A nanobody against a Vibrio HD domain-containing protein

The starting design was a nanobody of 125 residues: QVQLVESGGGSVQAGGSLRLSCAASGSTLNILVFGWFRQAPGKEREGVAALGTLNGRTYYADSVKGRFTVSLDNAKNTVYLQMNSLKPEDTALYYCAASLRLPEDLSDPSEYDYWGQGTQVTVSA

Its target was an HD domain-containing protein from Vibrio: MAIYSIASACHRNQKFEDERYINHLSRVSKKVAAVFRTDDKDANYLLHDIAWLKDVFVMTGCSIETINSRLSRYHLYDRMMEALEAISQKQGEQDSDYFERCSRNPIALKVKIAETMVKVEERIMYQDIGMAKFYTDRLNLLLSIYEEKQF

Here is the predicted structure of the unmutated complex.
């Protein structure tokens, strides 16, 4: 599928610890599917696609023009690009401002939560307790934003 | 698979208290939300309270806020619903539910994956 091919190409030279970075993205994709699956099939497709593409603009030299040239006929393209913009922290953007902005896009917020759950698990696996606590605190903040919307 | 077993239902006079228990067993580590629901005769099942397992946050329907408290004992894998200042309108069959997802609507029964058999609560005037 075009989404995986784009992510794989953009991240081809990147590592996560002793493995390829796309292995991290795969764990995020599986997590978002497990905890946020819904009856809205388009939302499920967007969650999957954003999980793979979330870091292309902030970690790679891949440009918005590269994404546009490959995905311009994708029927969810506009929603996908809105979510990608929302989840991509801007240069110089403070974390608190970023989380507020990210949280305004439902797809981006859900992928960010799933990513943060995965990062807690990864930091525990690598026995990095300080960073595991950091991501746990971040997860609690994101969950409070998400859960406040829903009873 | 997860199994949920409620207990603690019964009859009480208005103004009284009851505590419901929901014992969870099986593959419980993946549970992200516990919910309490109730159904009175002739009415639809409605959400009463919910608890998120990752951060311990609790949520309540407006009709029970301030009177009901949901809590979790992780060591016993048991969720409680403490019901105080009970009213005849609280009479219903109460259900425990669990979700392996993070629901968008905590009061929506379709977002919960596992259900108990229910325990009857009857509040006399």
């Amino acid at each position: 599928m075009a989404i995986y091919s784009i992510a794989s190409a953009c991240h081809r030279n990147q590592k996560f610890e002793d493995e390829r970075y796309i292995n991290h993205l795969s764990r995020v994709s599986k997590k978002v599917a497990a905890v946020f699956r819904t009856d809205d099939k388009d939302a499920n497709y967007l969650l999957h696609d954003i999980a793979w593409l979330k870091d292309v603009f902030v970690m790679t030299g891949c440009s918005i023009e590269t994404i546009n040239s490959r995905l311009s006929r994708y029927h969810l393209y506009d929603r996908m690009m809105e979510a990608l913009e929302a989840i991509s922290q801007k240069q110089g953007e403070q974390d608190s401002d970023y989380f507020e902005r990210c949280s305004r896009n439902p797809i981006a917020l859900k992928v960010k939560i799933a990513e943060t759950m995965v990062k807690v698990e990864e930091r525990i696996m690598y026995q990095d307790i300080g960073m595991a606590k950091f991501y746990t605190d971040r997860l609690n903040l994101l969950l409070s934003i998400y859960e406040e919307k829903q009873f | 698979q997860v199994q949920l077993v409620e207990s603690g239902g019964g009859s009480v006079q208005a103004g009284g208290s009851l505590r419901l228990s929901c014992a969870a067993s099986g593959s419980t580590l993946n549970i992200l939300v516990f919910g309490w629901f109730r159904q009175a005769p002739g009415k639809e099942r409605e959400g009463v309270a919910a608890l998120g397992t990752l951060n311990g946050r609790t949520y309540y329907a407006d009709s029970v806020k301030g009177r009901f408290t949901v809590s979790l004992d992780n060591a016993k894998n048991t969720v409680y619903l403490q019901m105080n200042s009970l009213k005849p309108e609280d009479t219903a069959l109460y259900y425990c539910a669990a979700s392996l997802r993070l629901p968008e609507d905590l009061s929506d029964p379709s977002e919960y994956d596992y259900w108990g058999q229910g325990t009857q609560v009857t509040v006399s005037a």

All structures here were modelled, and every effect on binding is a prediction, not a measurement. Numbering is sequential along each chain and follows no antibody scheme.

The nanobody sat mainly on its CDR2 and CDR3 loops. In CDR3, L102 lay against target F36 and L143, its backbone hydrogen-bonded to target V35 and Y146, while E104 and D113 formed salt bridges with target K110 and R37, respectively. In CDR2, N55 and Y59 hydrogen-bonded to target E147. From CDR1, L32 touched target V35. This was the first working design, and each candidate was built from, and compared with, the working design of the moment.

1. V33E+P103L came out far behind in the prediction. Binder V33 had made no steady contact, and the P103 backbone had hydrogen-bonded to target Y146. The candidate could not be placed reliably, perhaps because a new charge or the loss of proline's rigidity disturbed the loops.

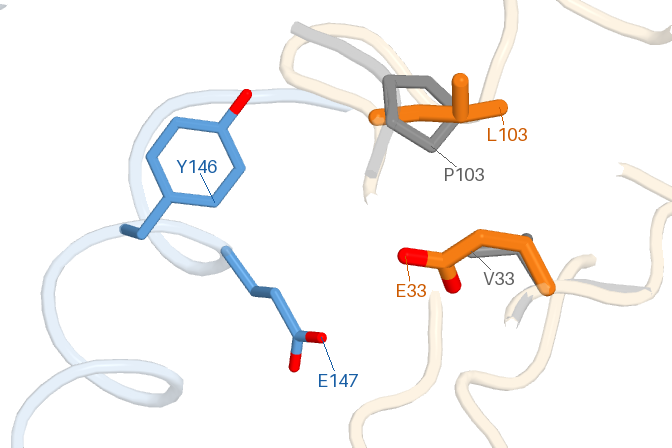
V33E+P103L laid onto the earlier pose near target Y146 and E147, with old side chains gray, new ones orange and target residues blue. The close-ups each come from a single predicted structure, whose polar contacts are dashed; only those that persist from model to model count as bonds in the text.

2. With R101D+L102I, computed binding went down sharply. Binder R101 had lain against target V35 and the like-charged R37, so an acid might have seemed suitable, while L102 had occupied the neighboring hydrophobic patch. No dependable pose emerged to show which replacement did the damage.

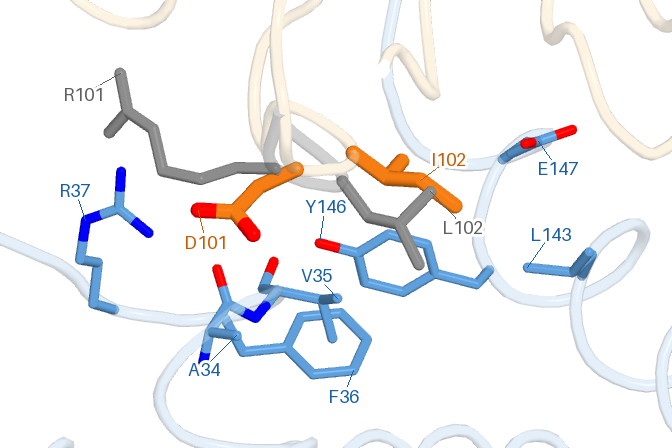
R101D+L102I laid onto the earlier pose near target V35, F36, R37 and L143.

3. E104Q+L106K was predicted to improve binding greatly. Binder position 104 traded its bonds with target K110 and Q150 for contact with Y146 and a hydrogen bond to that residue's backbone. Position 106 left target Q150 and F151 for a salt bridge with E147, which lost its bond to binder N55. A more positive loop probably suited this acidic stretch, and both replacements were kept.

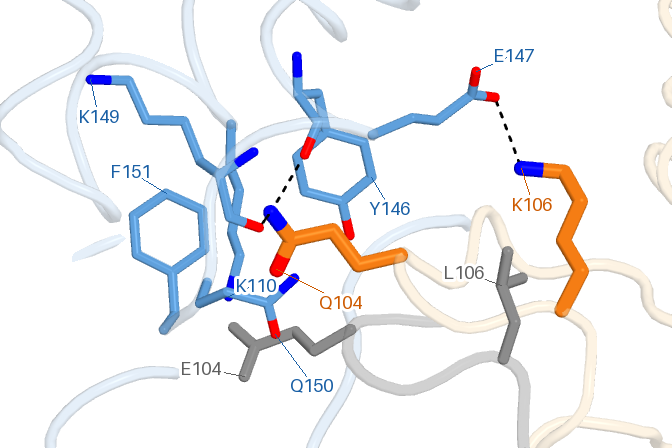
E104Q+L106K with target K110, Y146, E147, Q150 and F151.

4. Y59F+D105R came out ahead in the prediction. Lacking the hydroxyl that had bonded to target E147, binder F59 rested on target F151. R105 formed a salt bridge with target E148, where D105 had made no lasting contact, plausibly improving the charge match. Binder A61 also reached target F151, and Q104 gained a backbone hydrogen bond with target E148. Both replacements entered the working design.

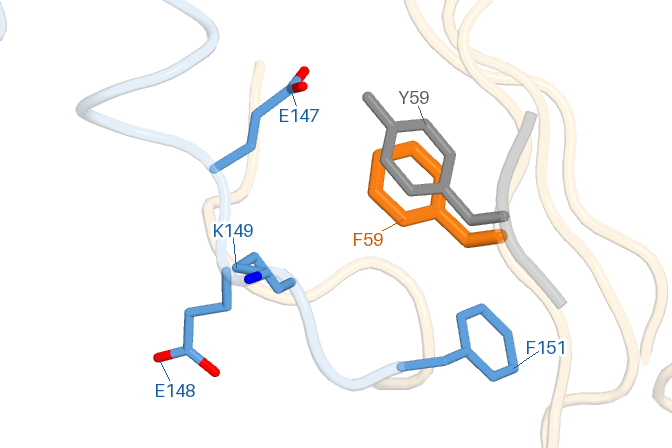
Y59F with target E147, E148 and F151.

5. Predicted binding was improved by N55Y+D108L. Binder N55 had only grazed target N140 and L143, whereas the larger tyrosine lay along T136, L139, N140 and L143 and hydrogen-bonded to the backbones of T136 and N140. Binder R57 also gained a bond to target N140. Position 108 made no steady contact either way, so Y55 seemed the likelier cause, though it was not tested alone. Both were carried forward.

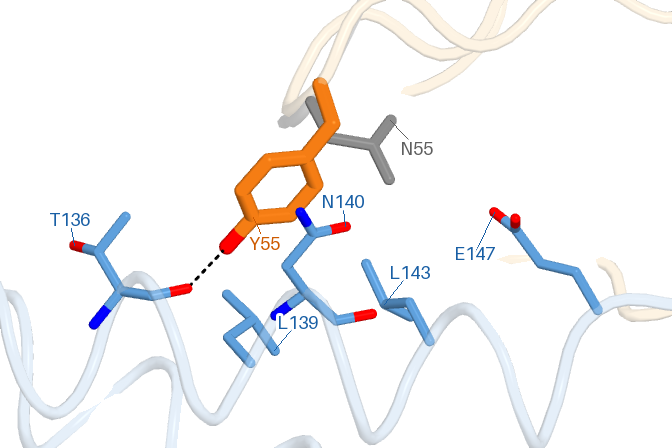
N55Y with target T136, L139, N140 and L143.

6. L102F+P103K was predicted to impair binding severely. Binder F102 kept leucine's hydrophobic partners, target V35, F36, M117 and L143, but its backbone lost the bond to Y146. K103, like the proline, only brushed the target. A bulkier ring or a looser loop may have shifted the backbone.

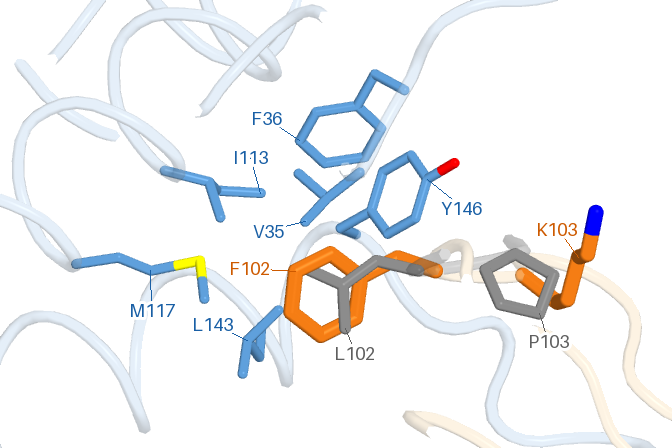
L102F+P103K with target V35, F36, M117, L143 and Y146.

7. Computed binding went far down with L32G+F59H. Binder H59 still touched target F151 and added a hydrogen bond to E147, but G32 had no side chain to cover target V35. That loss may have contributed, along with the broken bond between binder Y55 and target N140.

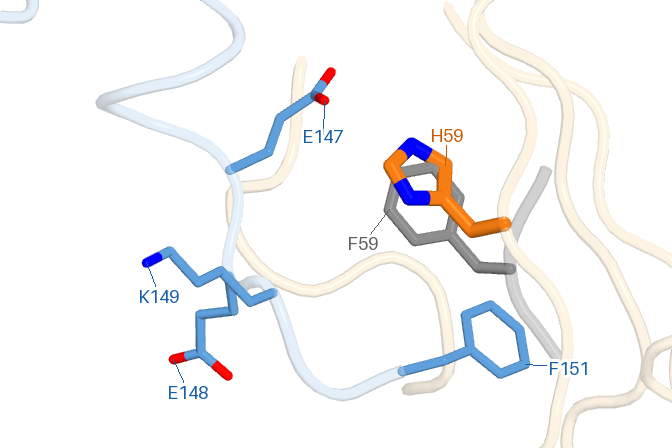
F59H with target E147 and F151.

8. L32F+D113G reduced predicted binding. Binder F32 reached target M117 as well as V35, but G113 gave up the salt bridge with target R37, and binder L102 slipped off target L143. The losses apparently outweighed the added hydrophobic contact.

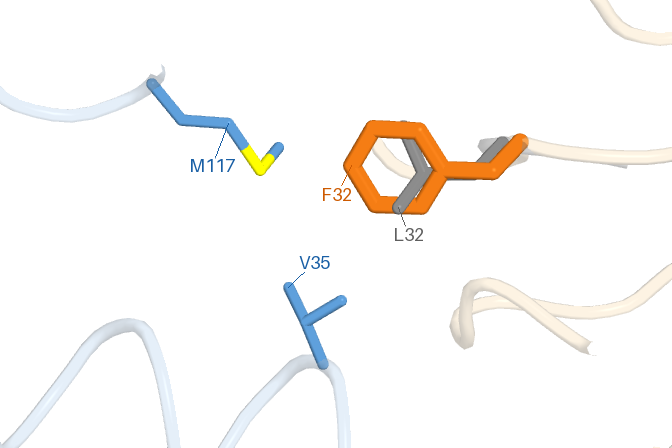
L32F with target V35 and M117.

9. F59Y+R105N fell far behind in the prediction. Binder F59 had touched target F151 and R105 had leaned on target E148, but neither successor held a steady contact. The backbone bond between binder Q104 and target E148 also vanished, suggesting a looser hold on the target's tail.

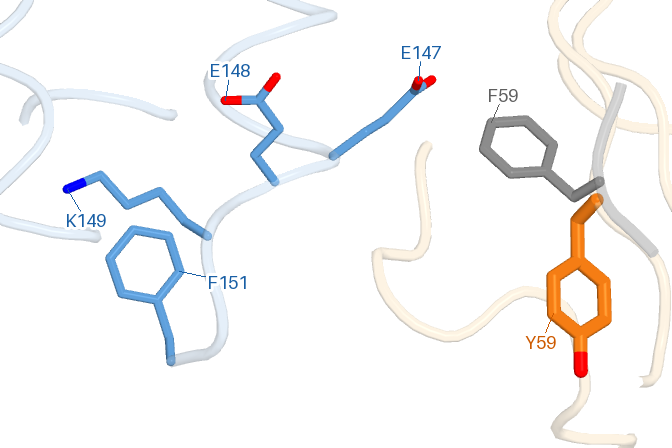
F59Y with target E147, E148 and F151.

10. After Q104F+K106M, predicted binding was greatly reduced. These nonpolar side chains could supply neither the hydrogen bond from binder Q104 to the target Y146 backbone nor the salt bridge from K106 to target E147. That may explain the result, although the candidate's placement was too uncertain to tell.

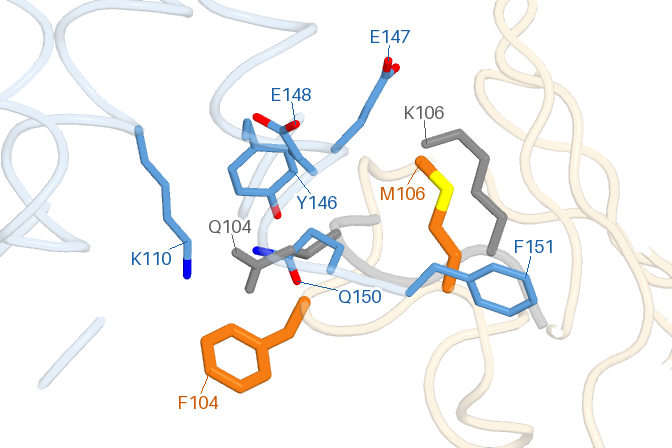
Q104F+K106M with target Y146, E147 and E148.

11. R57K+L102Q sent computed binding steeply down. Binder R57 had linked target N140 and E147, and lysine kept its charge but not its broad hydrogen-bonding group. Q102 offered a polar amide to the hydrophobic patch around target F36, a likely mismatch. No trustworthy pose was available to check either idea.

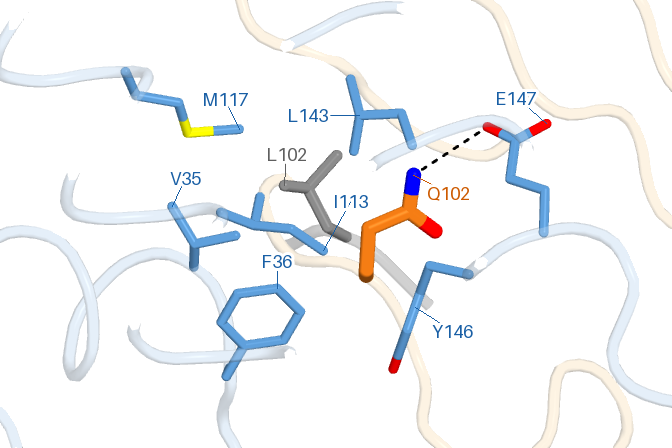
L102Q with target V35, F36, M117 and L143.

12. L54D+Y55I was predicted to impair binding strongly. Binder I55 still met target L139, N140 and L143, but lost T136 and the tyrosine's hydrogen bonds. D54, like the leucine, only skimmed target M117, L139 and L143, a nonpolar setting that probably disfavored its charge.

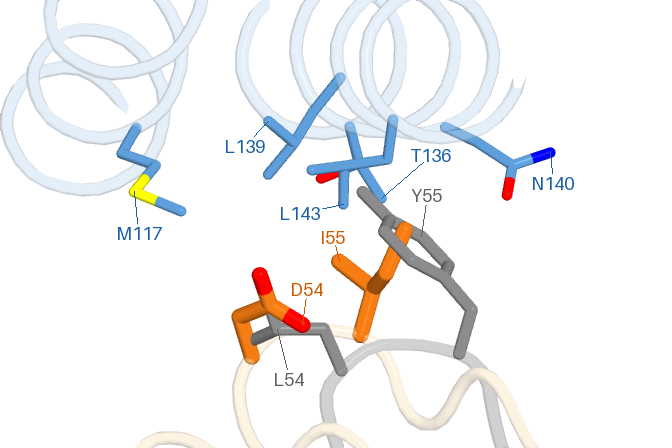
L54D+Y55I with target M117, T136, L139, N140 and L143.

13. The prediction put R57N+Q104Y far behind. Binder Y104 kept its backbone bonds and added a hydrogen bond to target E148, but lost the one to the Y146 backbone. The shorter, neutral N57 let go of target N140 and held E147 by a hydrogen bond instead of a salt bridge. Binder Y55 also lost target T136 and L139, so CDR2 may have become less well seated.

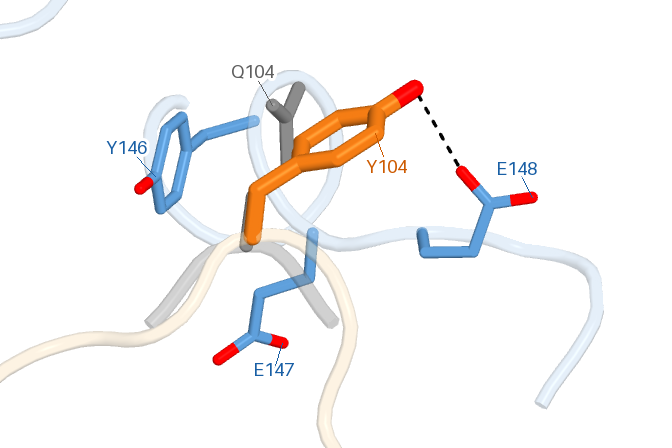
Q104Y with target Y146, E147 and E148.

14. With R101Y+S107I, predicted binding was much reduced. Binder Y101 removed the like-charge pairing and spread along target A34 to R37. However, I107 lost serine's contact and hydrogen bond with target F151, binder F59 left F151 too, and binder Y55 lost its hydrogen bonds. Any local gain seemed to be outweighed elsewhere.

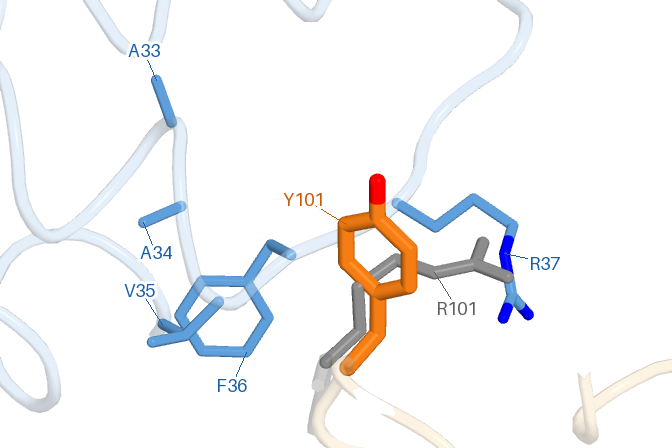
R101Y with target A34, V35, F36 and R37.

15. F59G+L102I left predicted binding essentially unchanged. Binder I102 preserved leucine's contacts and also pressed against target Y146, while G59 scarcely reached target F151. Either the ring was dispensable or isoleucine compensated. This tolerance cast suspicion on R101D in candidate 2, though the surrounding sequence differed. The working design stayed as it was.

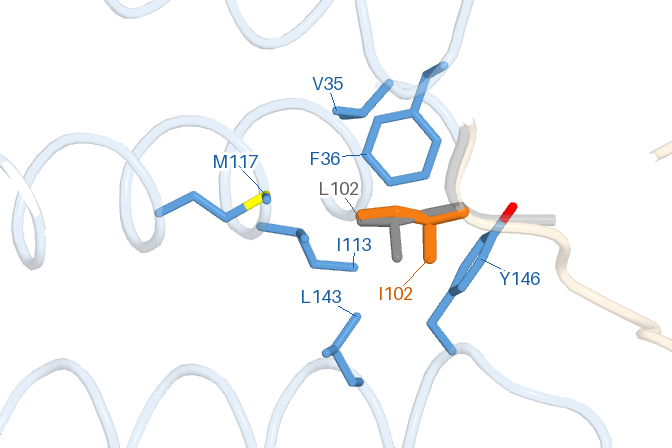
L102I with target V35, F36, M117, L143 and Y146.

16. Computed binding went down heavily with Y55F+L102N. Binder F55 lacked the hydroxyl for bonding to the backbones of target T136 and N140, and N102 was short and polar where leucine had covered hydrophobic surface. Either could have mattered, but the candidate had no reliable pose to examine.

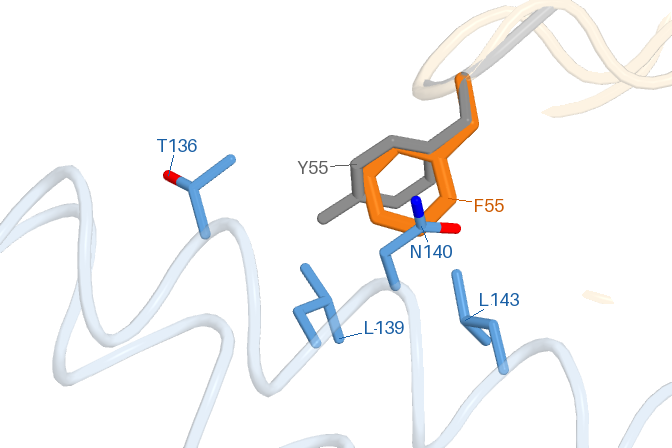
Y55F laid onto the earlier pose near target T136, L139, N140 and L143.

17. L32M+Y55L came out behind in the prediction. Binder M32 added target M117 to its V35 contact, but L55 retained only target L139 and N140, without hydrogen bonds. Binder L102 also lost side-chain contact with target V35, M117 and L143, suggesting a poorer hydrophobic fit overall.

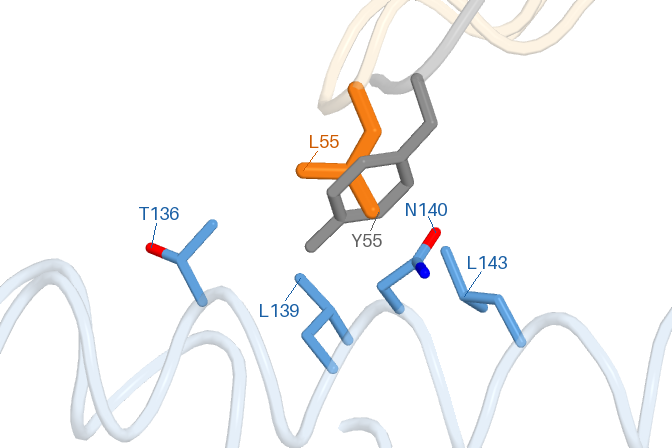
Y55L with target T136, L139, N140 and L143.

The best design overall was candidate 5, which carried N55Y+Y59F+E104Q+D105R+L106K+D108L. It had a confidently modelled interface and came out far ahead of the start in the prediction.

Its sequence was: QVQLVESGGGSVQAGGSLRLSCAASGSTLNILVFGWFRQAPGKEREGVAALGTLYGRTFYADSVKGRFTVSLDNAKNTVYLQMNSLKPEDTALYYCAASLRLPQRKSLPSEYDYWGQGTQVTVSA

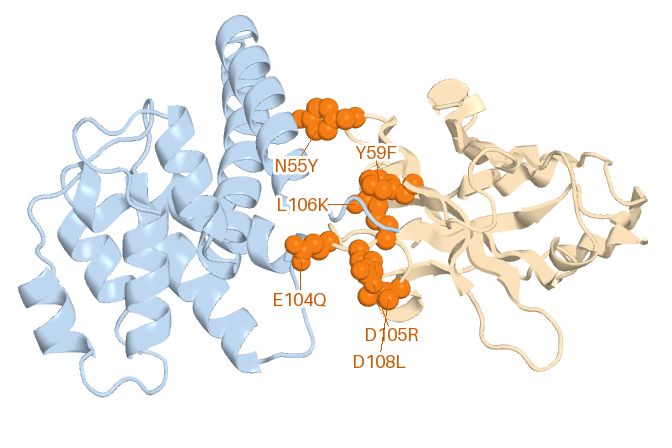
The whole final complex, with the target pale blue, the binder pale orange and side chains that differ from the start as orange spheres.

Because replacements came in pairs, the preferences of single positions remain inferences. The predictions favored a binder that covered the target's V35, F36, M117 and L143 patch with leucine, or possibly isoleucine, at position 102, supported by L32. Along the target helix from T136 to L143, they favored tyrosine at binder position 55, which supplied both a ring and a hydroxyl.

Around target Y146, E147 and E148, the predictions favored polar and positive binder side chains: Q104, R105, K106 and R57. Binder S107 and F59 held target F151, although the ring appeared negotiable, and binder D113 paired with target R37.

The predictions argued against polar or aromatic residues at binder position 102, aliphatic ones at 55, and giving up the salt bridges to target E147 and R37. Candidates that replaced binder R101 or P103 also fared poorly. Added contacts in one place were no guarantee of better predicted binding when established hydrogen bonds or salt bridges were lost in another.